Scientist: The target is a bacterial recombinase: MKGKSPSAAQKRFHDALCQNVGCVACRNDWIGNFNVLIHHIDGRTKPEAHWLVLPLCAGHHQDGTGAPGLIAVHPYKARFEARYGKQRDLLVWAIEILQTQGQVVPDAALSAAGMLEAA

The starting antibody Fv, numbered sequentially along each chain, is: VH: QVQLQQSGPRLVRPSQTLSLTCAISGDSITNGFYSWSWIRQSPSRGLEWLGRTLYLDQWSNDYAVSVKSRITVNPDTSRNQFTLQLNSVTPEDTALYYCARFTKRARPGRPPKDYWGQGTLVTVSS VL: QSALTQPASVSGSPGQSITISCTGTSSDLGLTDFLSWYQQHPDKAPKVLLYEVSKRASGVSSRFSGSKSGNTASLTISGLQAEDQADYHCSSLDSSFHLVFGGGTKLTVL

Modelled complex:
Amino acid sequence: MKGKSPSAAQKRFHDALCQNVGCVACRNDWIGNFNVLIHHIDGRTKPEAHWLVLPLCAGHHQDGTGAPGLIAVHPYKARFEARYGKQRDLLVWAIEILQTQGQVVPDAALSAAGMLEAA
Amino acid sequence: QVQLQQSGPRLVRPSQTLSLTCAISGDSITNGFYSWSWIRQSPSRGLEWLGRTLYLDQWSNDYAVSVKSRITVNPDTSRNQFTLQLNSVTPEDTALYYCARFTKRARPGRPPKDYWGQGTLVTVSS
Amino acid sequence: QSALTQPASVSGSPGQSITISCTGTSSDLGLTDFLSWYQQHPDKAPKVLLYEVSKRASGVSSRFSGSKSGNTASLTISGLQAEDQADYHCSSLDSSFHLVFGGGTKLTVL
């Protein structure tokens, strides 16, 4: 057993990312790819783990699982971030895309991403 | 300073191949943050994207549906340039042709660094 | 025929605000993070004004602003100046990530 399962709200957020954003690394290169997995930026065990996620295709998620020549965040985090941007910045971008599309983004996701001001 | 310098003929006969070259200075055609496109402009159709090439460990090309059967965009790493070939031209291909570098990467607070060539007016007529 | 519809022309007087519309289908504007506006002066290549709907390119005045509602994007120019007289083009990526452009709008400053 490896950390908690995502809540219903977290599952809806993951589905929205996968369906409406697609692979954020491919998107950075002007390539549409909606065959994606949810990657946890800081693993699955911390309280906000299921909000700190990226939609990634297999080849950008884990080396050796997709097309040749992709830079995968596992194990190449430093190379991935040099090429595509910091993972937290990619999450902010993905959320901005959802918001621009008129999708509802829960306050918990905004808070975890550092986008919710202390108004 | 990045510059895109275009060259190629200004008059092409119908049924021939239109060939244009875009030479890049101040950047590398293999720079992974950018894509390299051909765009044309005419009074009747406005701006039309024709196709692009980009480098992601290998070259990837993509073409507008309207010209897909007739177009090739070829990168040349050794000369740091890319070319347009448009086969079987007709008078409807008469336009001002641009090459352009487009920023692929989106970041908050990081505006695009797009550059366009000077433009080449190509006339297709007998 | 362009995939994005813009008015052929708009006009305004110095100091006024004007808005240029860009309308498409959801497939033409569905990747809104790639929605851009270009300014083109006569005999010059287009240059980017706005990207990702409303973000200003480097060196672009805050007088230029952008928005999107449904399948219509808008460029607003406030405090209109003579040098704003130009052609304005919207662009986006379609669902196949191909660039599409609007037909262009000629802005005349009277």

Colleague: All structures and binding effects here are computed predictions, not experimental measurements.

Scientist: What happens on swapping heavy arginine 52 to valine, in CDR-H2?

Colleague: Predicted binding is weaker, so the start remains our baseline. Neither version can be placed reliably on the target, so contacts cannot explain why.

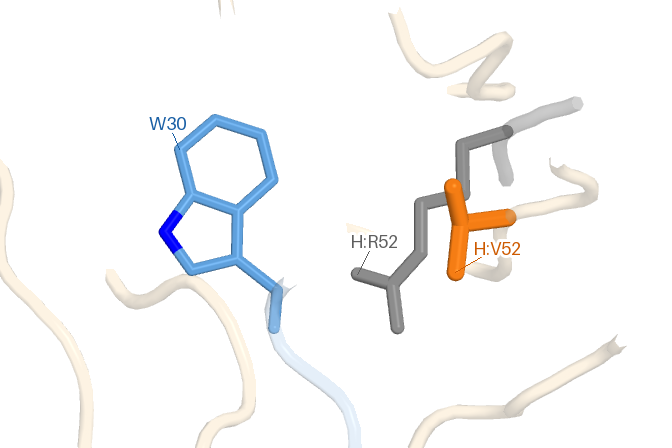
Heavy arginine 52 to valine near target Trp30, with the old side chain gray, the new one orange and the target blue. The close-ups each come from a single predicted structure, whose polar contacts are dashed; the text goes by what most predictions agree on, which may be fewer bonds.

Scientist: And heavy glycine 32 to glutamate, in CDR-H1?

Colleague: Predicted affinity is higher, and this mutant becomes the baseline. A credible binding arrangement now emerges, with heavy Glu32 lying against target Arg83 in a salt bridge. Glycine has no side chain to offer, so the added charge pair plausibly helps anchor the antibody.

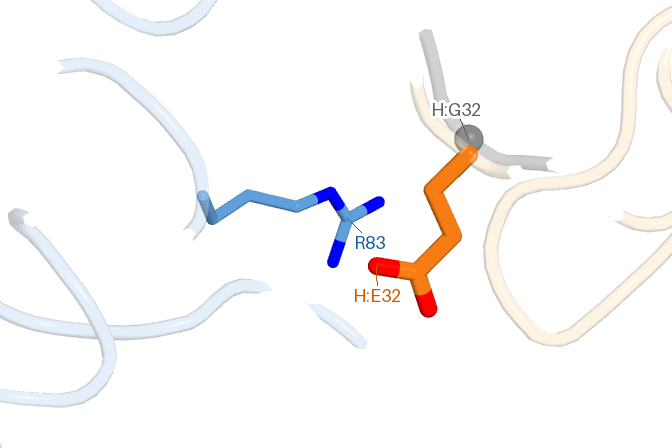
Heavy glycine 32 to glutamate, with target Arg83.

Scientist: What about light glutamate 52 to tyrosine, in CDR-L2?

Colleague: That gives weaker predicted binding, so glutamate stays. Light Glu52 sits near target Glu96, and removing one of two neighboring negative charges might seem helpful. Yet the tyrosine mutant has no dependable placement, and the contacts leave the loss unexplained.

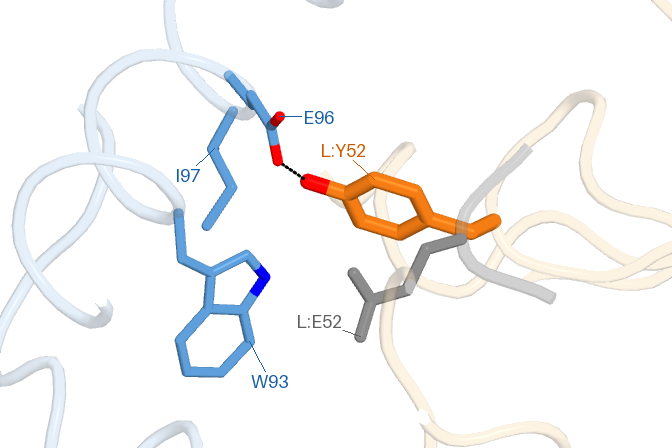
Light glutamate 52 to tyrosine, with target Trp93, Glu96 and Ile97.

Scientist: Suppose we combine heavy glutamate 32 to methionine, heavy lysine 104 to leucine and light lysine 55 to phenylalanine?

Colleague: Predicted affinity is lower, and the baseline stands. Each original residue forms a salt bridge: heavy Glu32 with target Arg83, heavy Lys104 in CDR-H3 with target Asp29, and light Lys55 in CDR-L2 with target Glu96. Hydrophobic replacements cannot make those pairs, which may be why the docking becomes uncertain, but no single swap can be blamed.

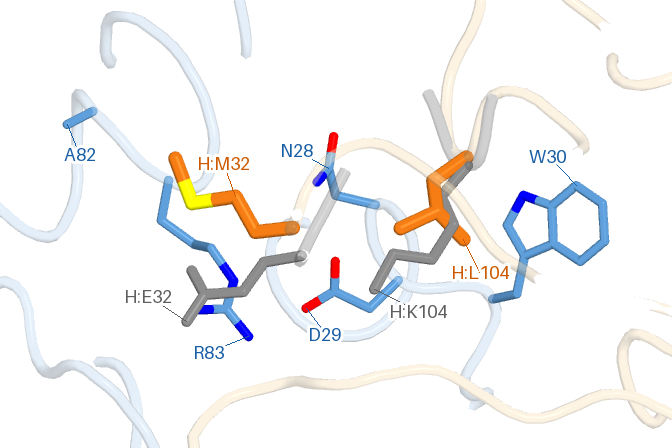
Heavy lysine 104 to leucine and glutamate 32 to methionine, with target Asp29, Trp30 and Arg83.

Scientist: How does light threonine 32 to asparagine fare, in CDR-L1?

Colleague: Binding is predicted to be weaker, so we keep threonine. It hydrogen-bonds to target Thr100, whereas the mutant's position on the target is unclear. Asparagine is also polar, but its different reach and shape may suit this spot less well.

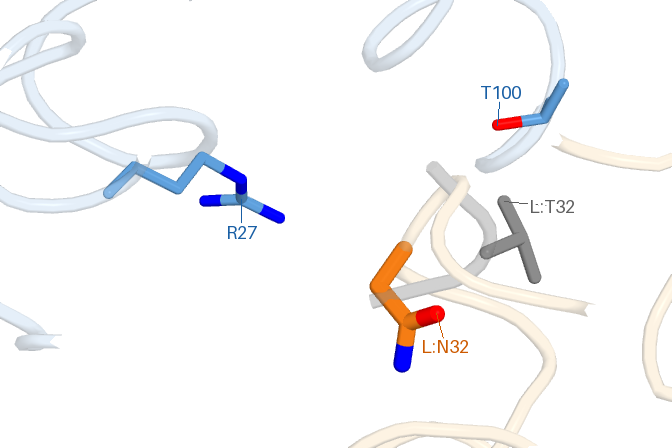
Light threonine 32 to asparagine, overlaid on the baseline's pose, with target Arg27 and Thr100.

Scientist: What does heavy serine 35 to isoleucine do, in CDR-H1?

Colleague: Predicted binding is much stronger, making this the new baseline. Serine only grazes Trp30 in a target loop, while isoleucine rests against it. A larger nonpolar side chain probably fits the broad indole ring better.

The surroundings shift too. Heavy Asp57 gains a salt bridge with target Arg83, heavy Gln58 hydrogen-bonds to the backbone of target Pro68, and heavy Arg105 trades packing against target Asn28 for a hydrogen bond. Heavy Arg52 and Lys104 stop leaning on target Trp30.

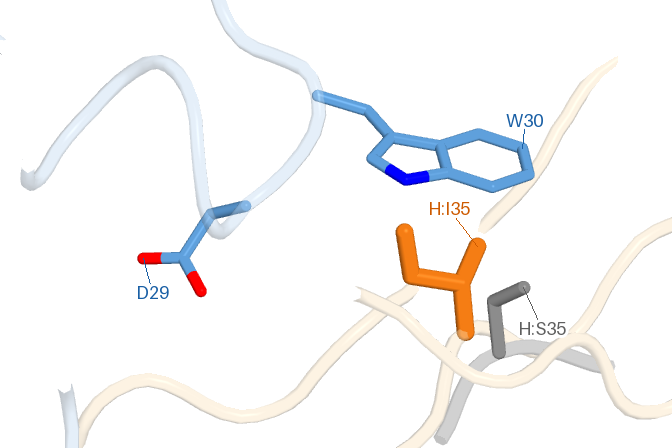
Heavy serine 35 to isoleucine, with target Asp29 and Trp30.

Scientist: And heavy leucine 54 to methionine, in CDR-H2?

Colleague: Predicted affinity is essentially unchanged, so leucine stays. It only brushes target Asp29, while methionine settles against both Asp29 and Ile31. However, heavy Arg107 and light Lys68 lose their hydrogen bonds to the target backbone at Ala82 and Thr100, respectively, perhaps offsetting the gain.

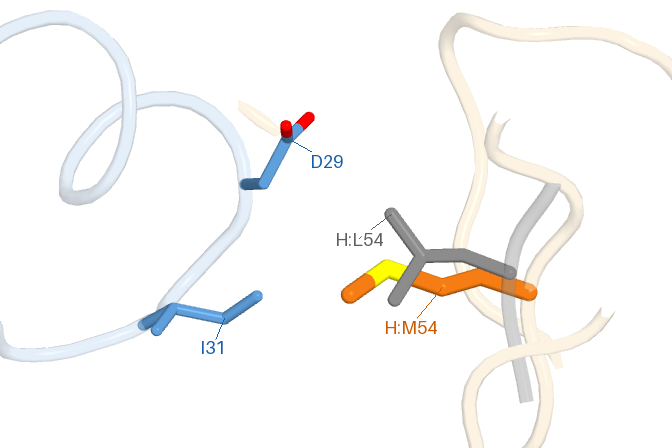
Heavy leucine 54 to methionine, with target Asp29 and Ile31.

Scientist: What comes of heavy arginine 107 to methionine, in CDR-H3?

Colleague: Predicted binding is about the same, and the baseline holds. Arginine hydrogen-bonds to the backbone of target Glu81, Ala82 and Arg83; methionine merely skims Arg83, Tyr84 and Gly85. Heavy Phe33 gains contact with target Arg83, while heavy Gln58 loses its bond. The arginine's hydrogen bonds appear dispensable, or their loss is compensated.

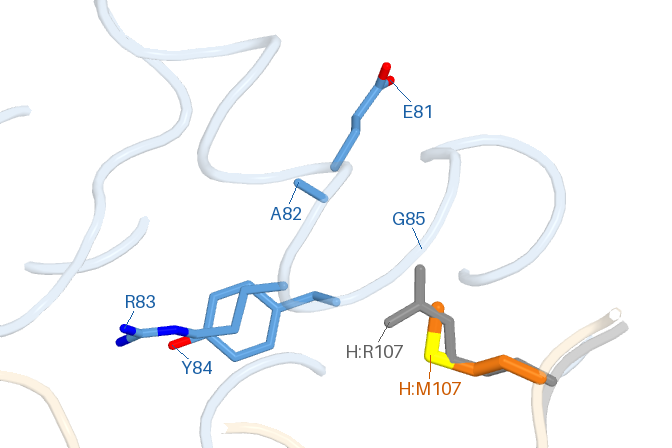
Heavy arginine 107 to methionine, with target Glu81 through Gly85.

Scientist: What about heavy lysine 104 to leucine on its own?

Colleague: This mutant has lower predicted affinity and is set aside. Leucine keeps the contact with target Asp29 and the backbone hydrogen bond to Trp30, and even adds packing against that tryptophan. But the salt bridge to Asp29 goes, as does the one between heavy Asp57 and target Arg83, among other shifts. Extra nonpolar contact apparently cannot replace the charge pairing.

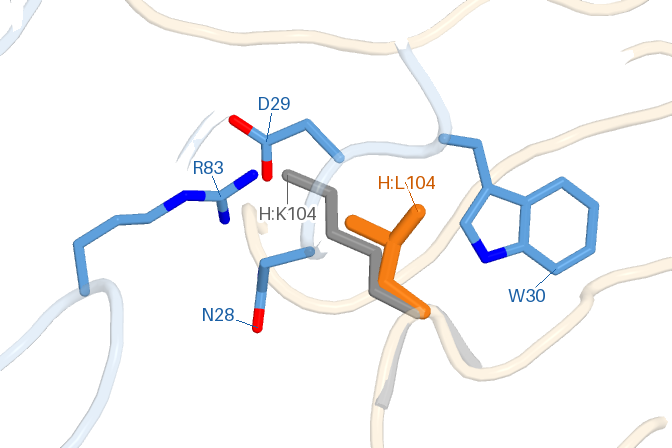
Heavy lysine 104 to leucine, with target Asn28, Asp29, Trp30 and Arg83.

Scientist: And heavy isoleucine 35 to threonine?

Colleague: Predicted binding is far weaker, so isoleucine is retained. Both residues sit against target Trp30, but threonine is smaller and carries a hydroxyl. Heavy Arg52 returns to that tryptophan, while heavy Asp57 and Gln58 lose their links to the target, much as with serine. Touching the ring seems insufficient; nonpolar bulk here may organize the neighboring contacts.

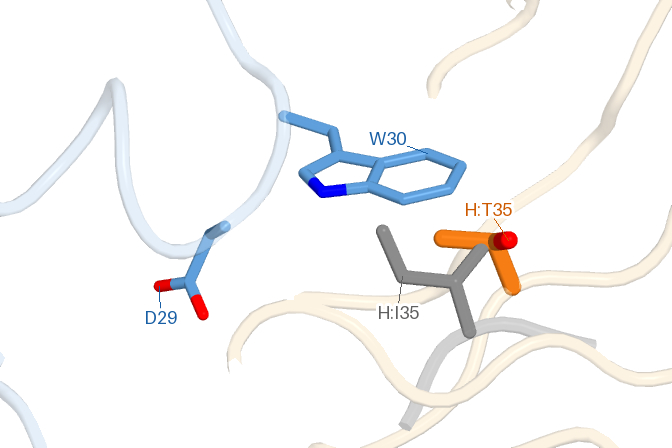
Heavy isoleucine 35 to threonine, with target Asp29 and Trp30.

Scientist: Suppose we combine heavy glutamine 58 to glycine, heavy proline 112 to tyrosine and light glycine 30 to arginine?

Colleague: Predicted affinity is higher, and all three swaps enter the baseline. Heavy 58 in CDR-H2 gives up its hydrogen bond to target Pro68, and light 30 in CDR-L1 loses its backbone bond to target Gln101. Neither replacement makes a lasting contact. Heavy Tyr112 in CDR-H3 just reaches target Trp30, where proline has no consistent partner, and heavy Phe33 now meets target Arg83. These contacts do not clearly explain the gain, and no swap can be credited alone.

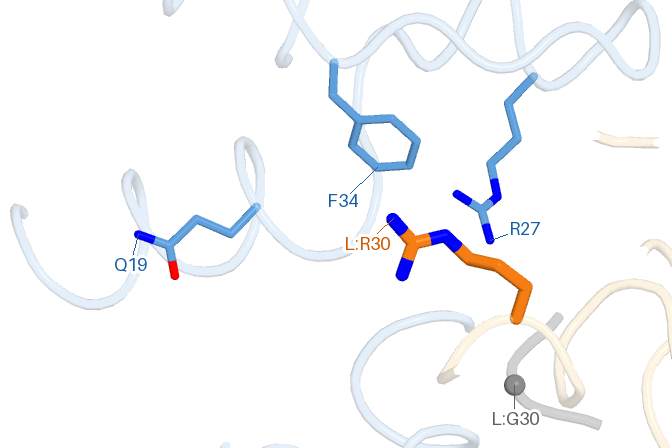
Light glycine 30 to arginine, with target Gln19, Arg27 and Phe34.

Scientist: How does heavy arginine 107 to aspartate fare?

Colleague: It makes predicted binding weaker, so arginine remains. Aspartate loses the bonds to the target backbone at Glu81 through Arg83 and finds no stable substitute. Heavy Asp57 also loses its salt bridge, and heavy Arg105 its bond to target Asn28. Since methionine is tolerated here, the trouble may be negative charge near the backbone carbonyls at the end of a target helix.

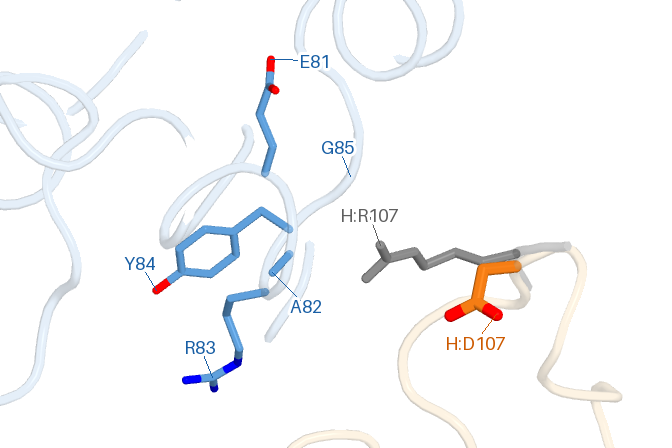
Heavy arginine 107 to aspartate, with target Glu81 through Gly85.

Scientist: What about heavy arginine 105 to alanine, in the same loop?

Colleague: Predicted affinity is much lower, and the baseline stands. Arginine hydrogen-bonds to target Asn28 and the Tyr84 backbone while lying against Trp93. Alanine keeps only the Trp93 contact, and heavy Asp57, Lys104 and Arg107 also lose polar interactions. A long side chain with a hydrogen-bonding tip probably ties this region together.

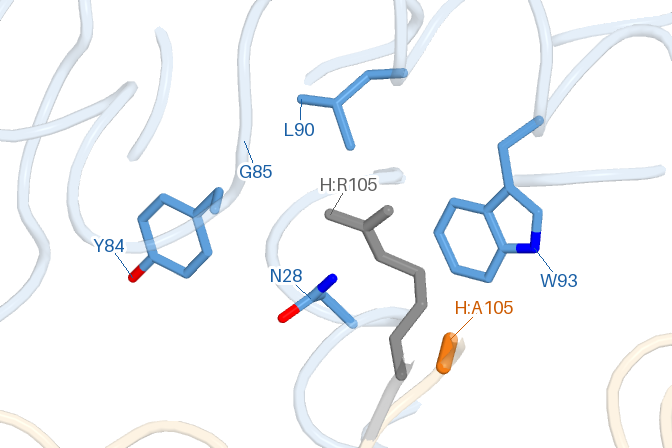
Heavy arginine 105 to alanine, with target Asn28, Tyr84 and Trp93.

Scientist: And light aspartate 33 to glutamate, in CDR-L1?

Colleague: There is little change in predicted binding, so aspartate stays. Either acid nestles against target Arg27 and Ile97 and forms a salt bridge with that arginine. Light Thr32 loses its packing against target Thr100, but the extra length seems tolerable with the charge preserved.

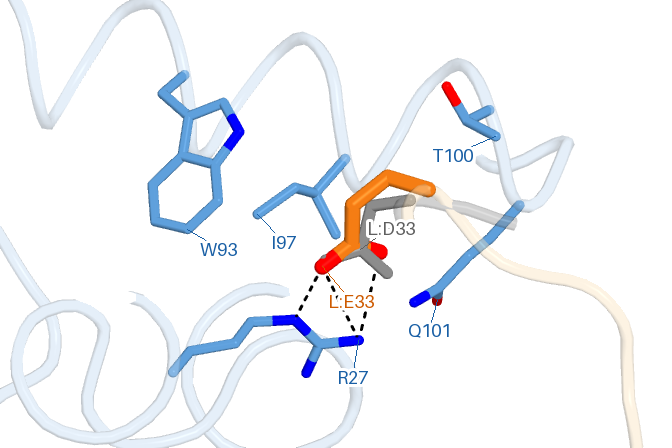
Light aspartate 33 to glutamate, with target Arg27, Ile97 and Thr100.

Scientist: Suppose we combine heavy isoleucine 35 to arginine, heavy aspartate 57 to tryptophan and heavy arginine 105 to isoleucine?

Colleague: Together they give far weaker predicted binding, and none is kept. Heavy Arg35 still meets target Trp30 and adds contact with Asp29, hydrogen-bonding to its backbone. Heavy Trp57 in CDR-H2 lies against target Gly69 and Leu70, giving up the salt bridge to Arg83. Heavy Ile105 contacts target Trp30 and Trp93 but lacks the bonds to Asn28 and Tyr84. Lost polar partners and a charge in a nonpolar spot could both contribute, though the effects cannot be separated.

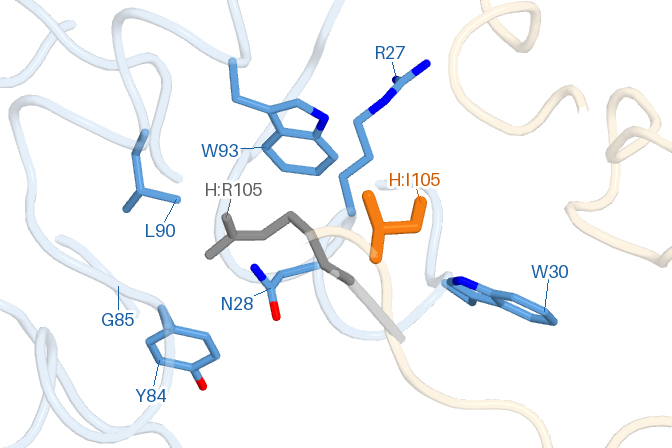
Heavy arginine 105 to isoleucine, with target Asn28, Trp30, Tyr84 and Trp93.

Scientist: Which design comes out best overall?

Colleague: The one carrying heavy glycine 32 to glutamate, serine 35 to isoleucine, glutamine 58 to glycine and proline 112 to tyrosine, plus light glycine 30 to arginine. Its predicted binding is far stronger than the start's, and its interface is modelled with confidence.

Its sequence is: VH: QVQLQQSGPRLVRPSQTLSLTCAISGDSITNEFYIWSWIRQSPSRGLEWLGRTLYLDGWSNDYAVSVKSRITVNPDTSRNQFTLQLNSVTPEDTALYYCARFTKRARPGRPYKDYWGQGTLVTVSS VL: QSALTQPASVSGSPGQSITISCTGTSSDLRLTDFLSWYQQHPDKAPKVLLYEVSKRASGVSSRFSGSKSGNTASLTISGLQAEDQADYHCSSLDSSFHLVFGGGTKLTVL

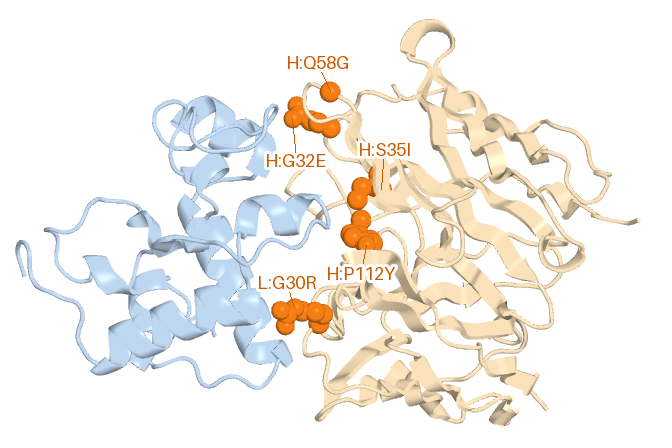
The whole final complex, with the target pale blue, the binder pale orange and side chains that differ from the start as orange spheres.

Scientist: So what does this target want from a binder?

Colleague: The predictions favor a nonpolar cradle for target Trp30, built from heavy Ile35 and Phe102 with light Phe34, Leu93 and Phe97. Around it they favor complementary charges: heavy Glu32 and Asp57 for target Arg83, heavy Lys104 for target Asp29, either acid at light 33 for target Arg27, and light Lys55 for target Glu96, although heavy Asp57 and light Lys55 are never swapped alone. Heavy 105 is best served by arginine's reach and hydrogen bonds.

They argue against small polar residues at heavy 35, leucine at heavy 104, alanine at heavy 105 and aspartate at heavy 107, and against tyrosine at light 52 or asparagine at light 32. Across these mutants, trading a salt bridge for a hydrophobic side chain goes with lower predicted affinity.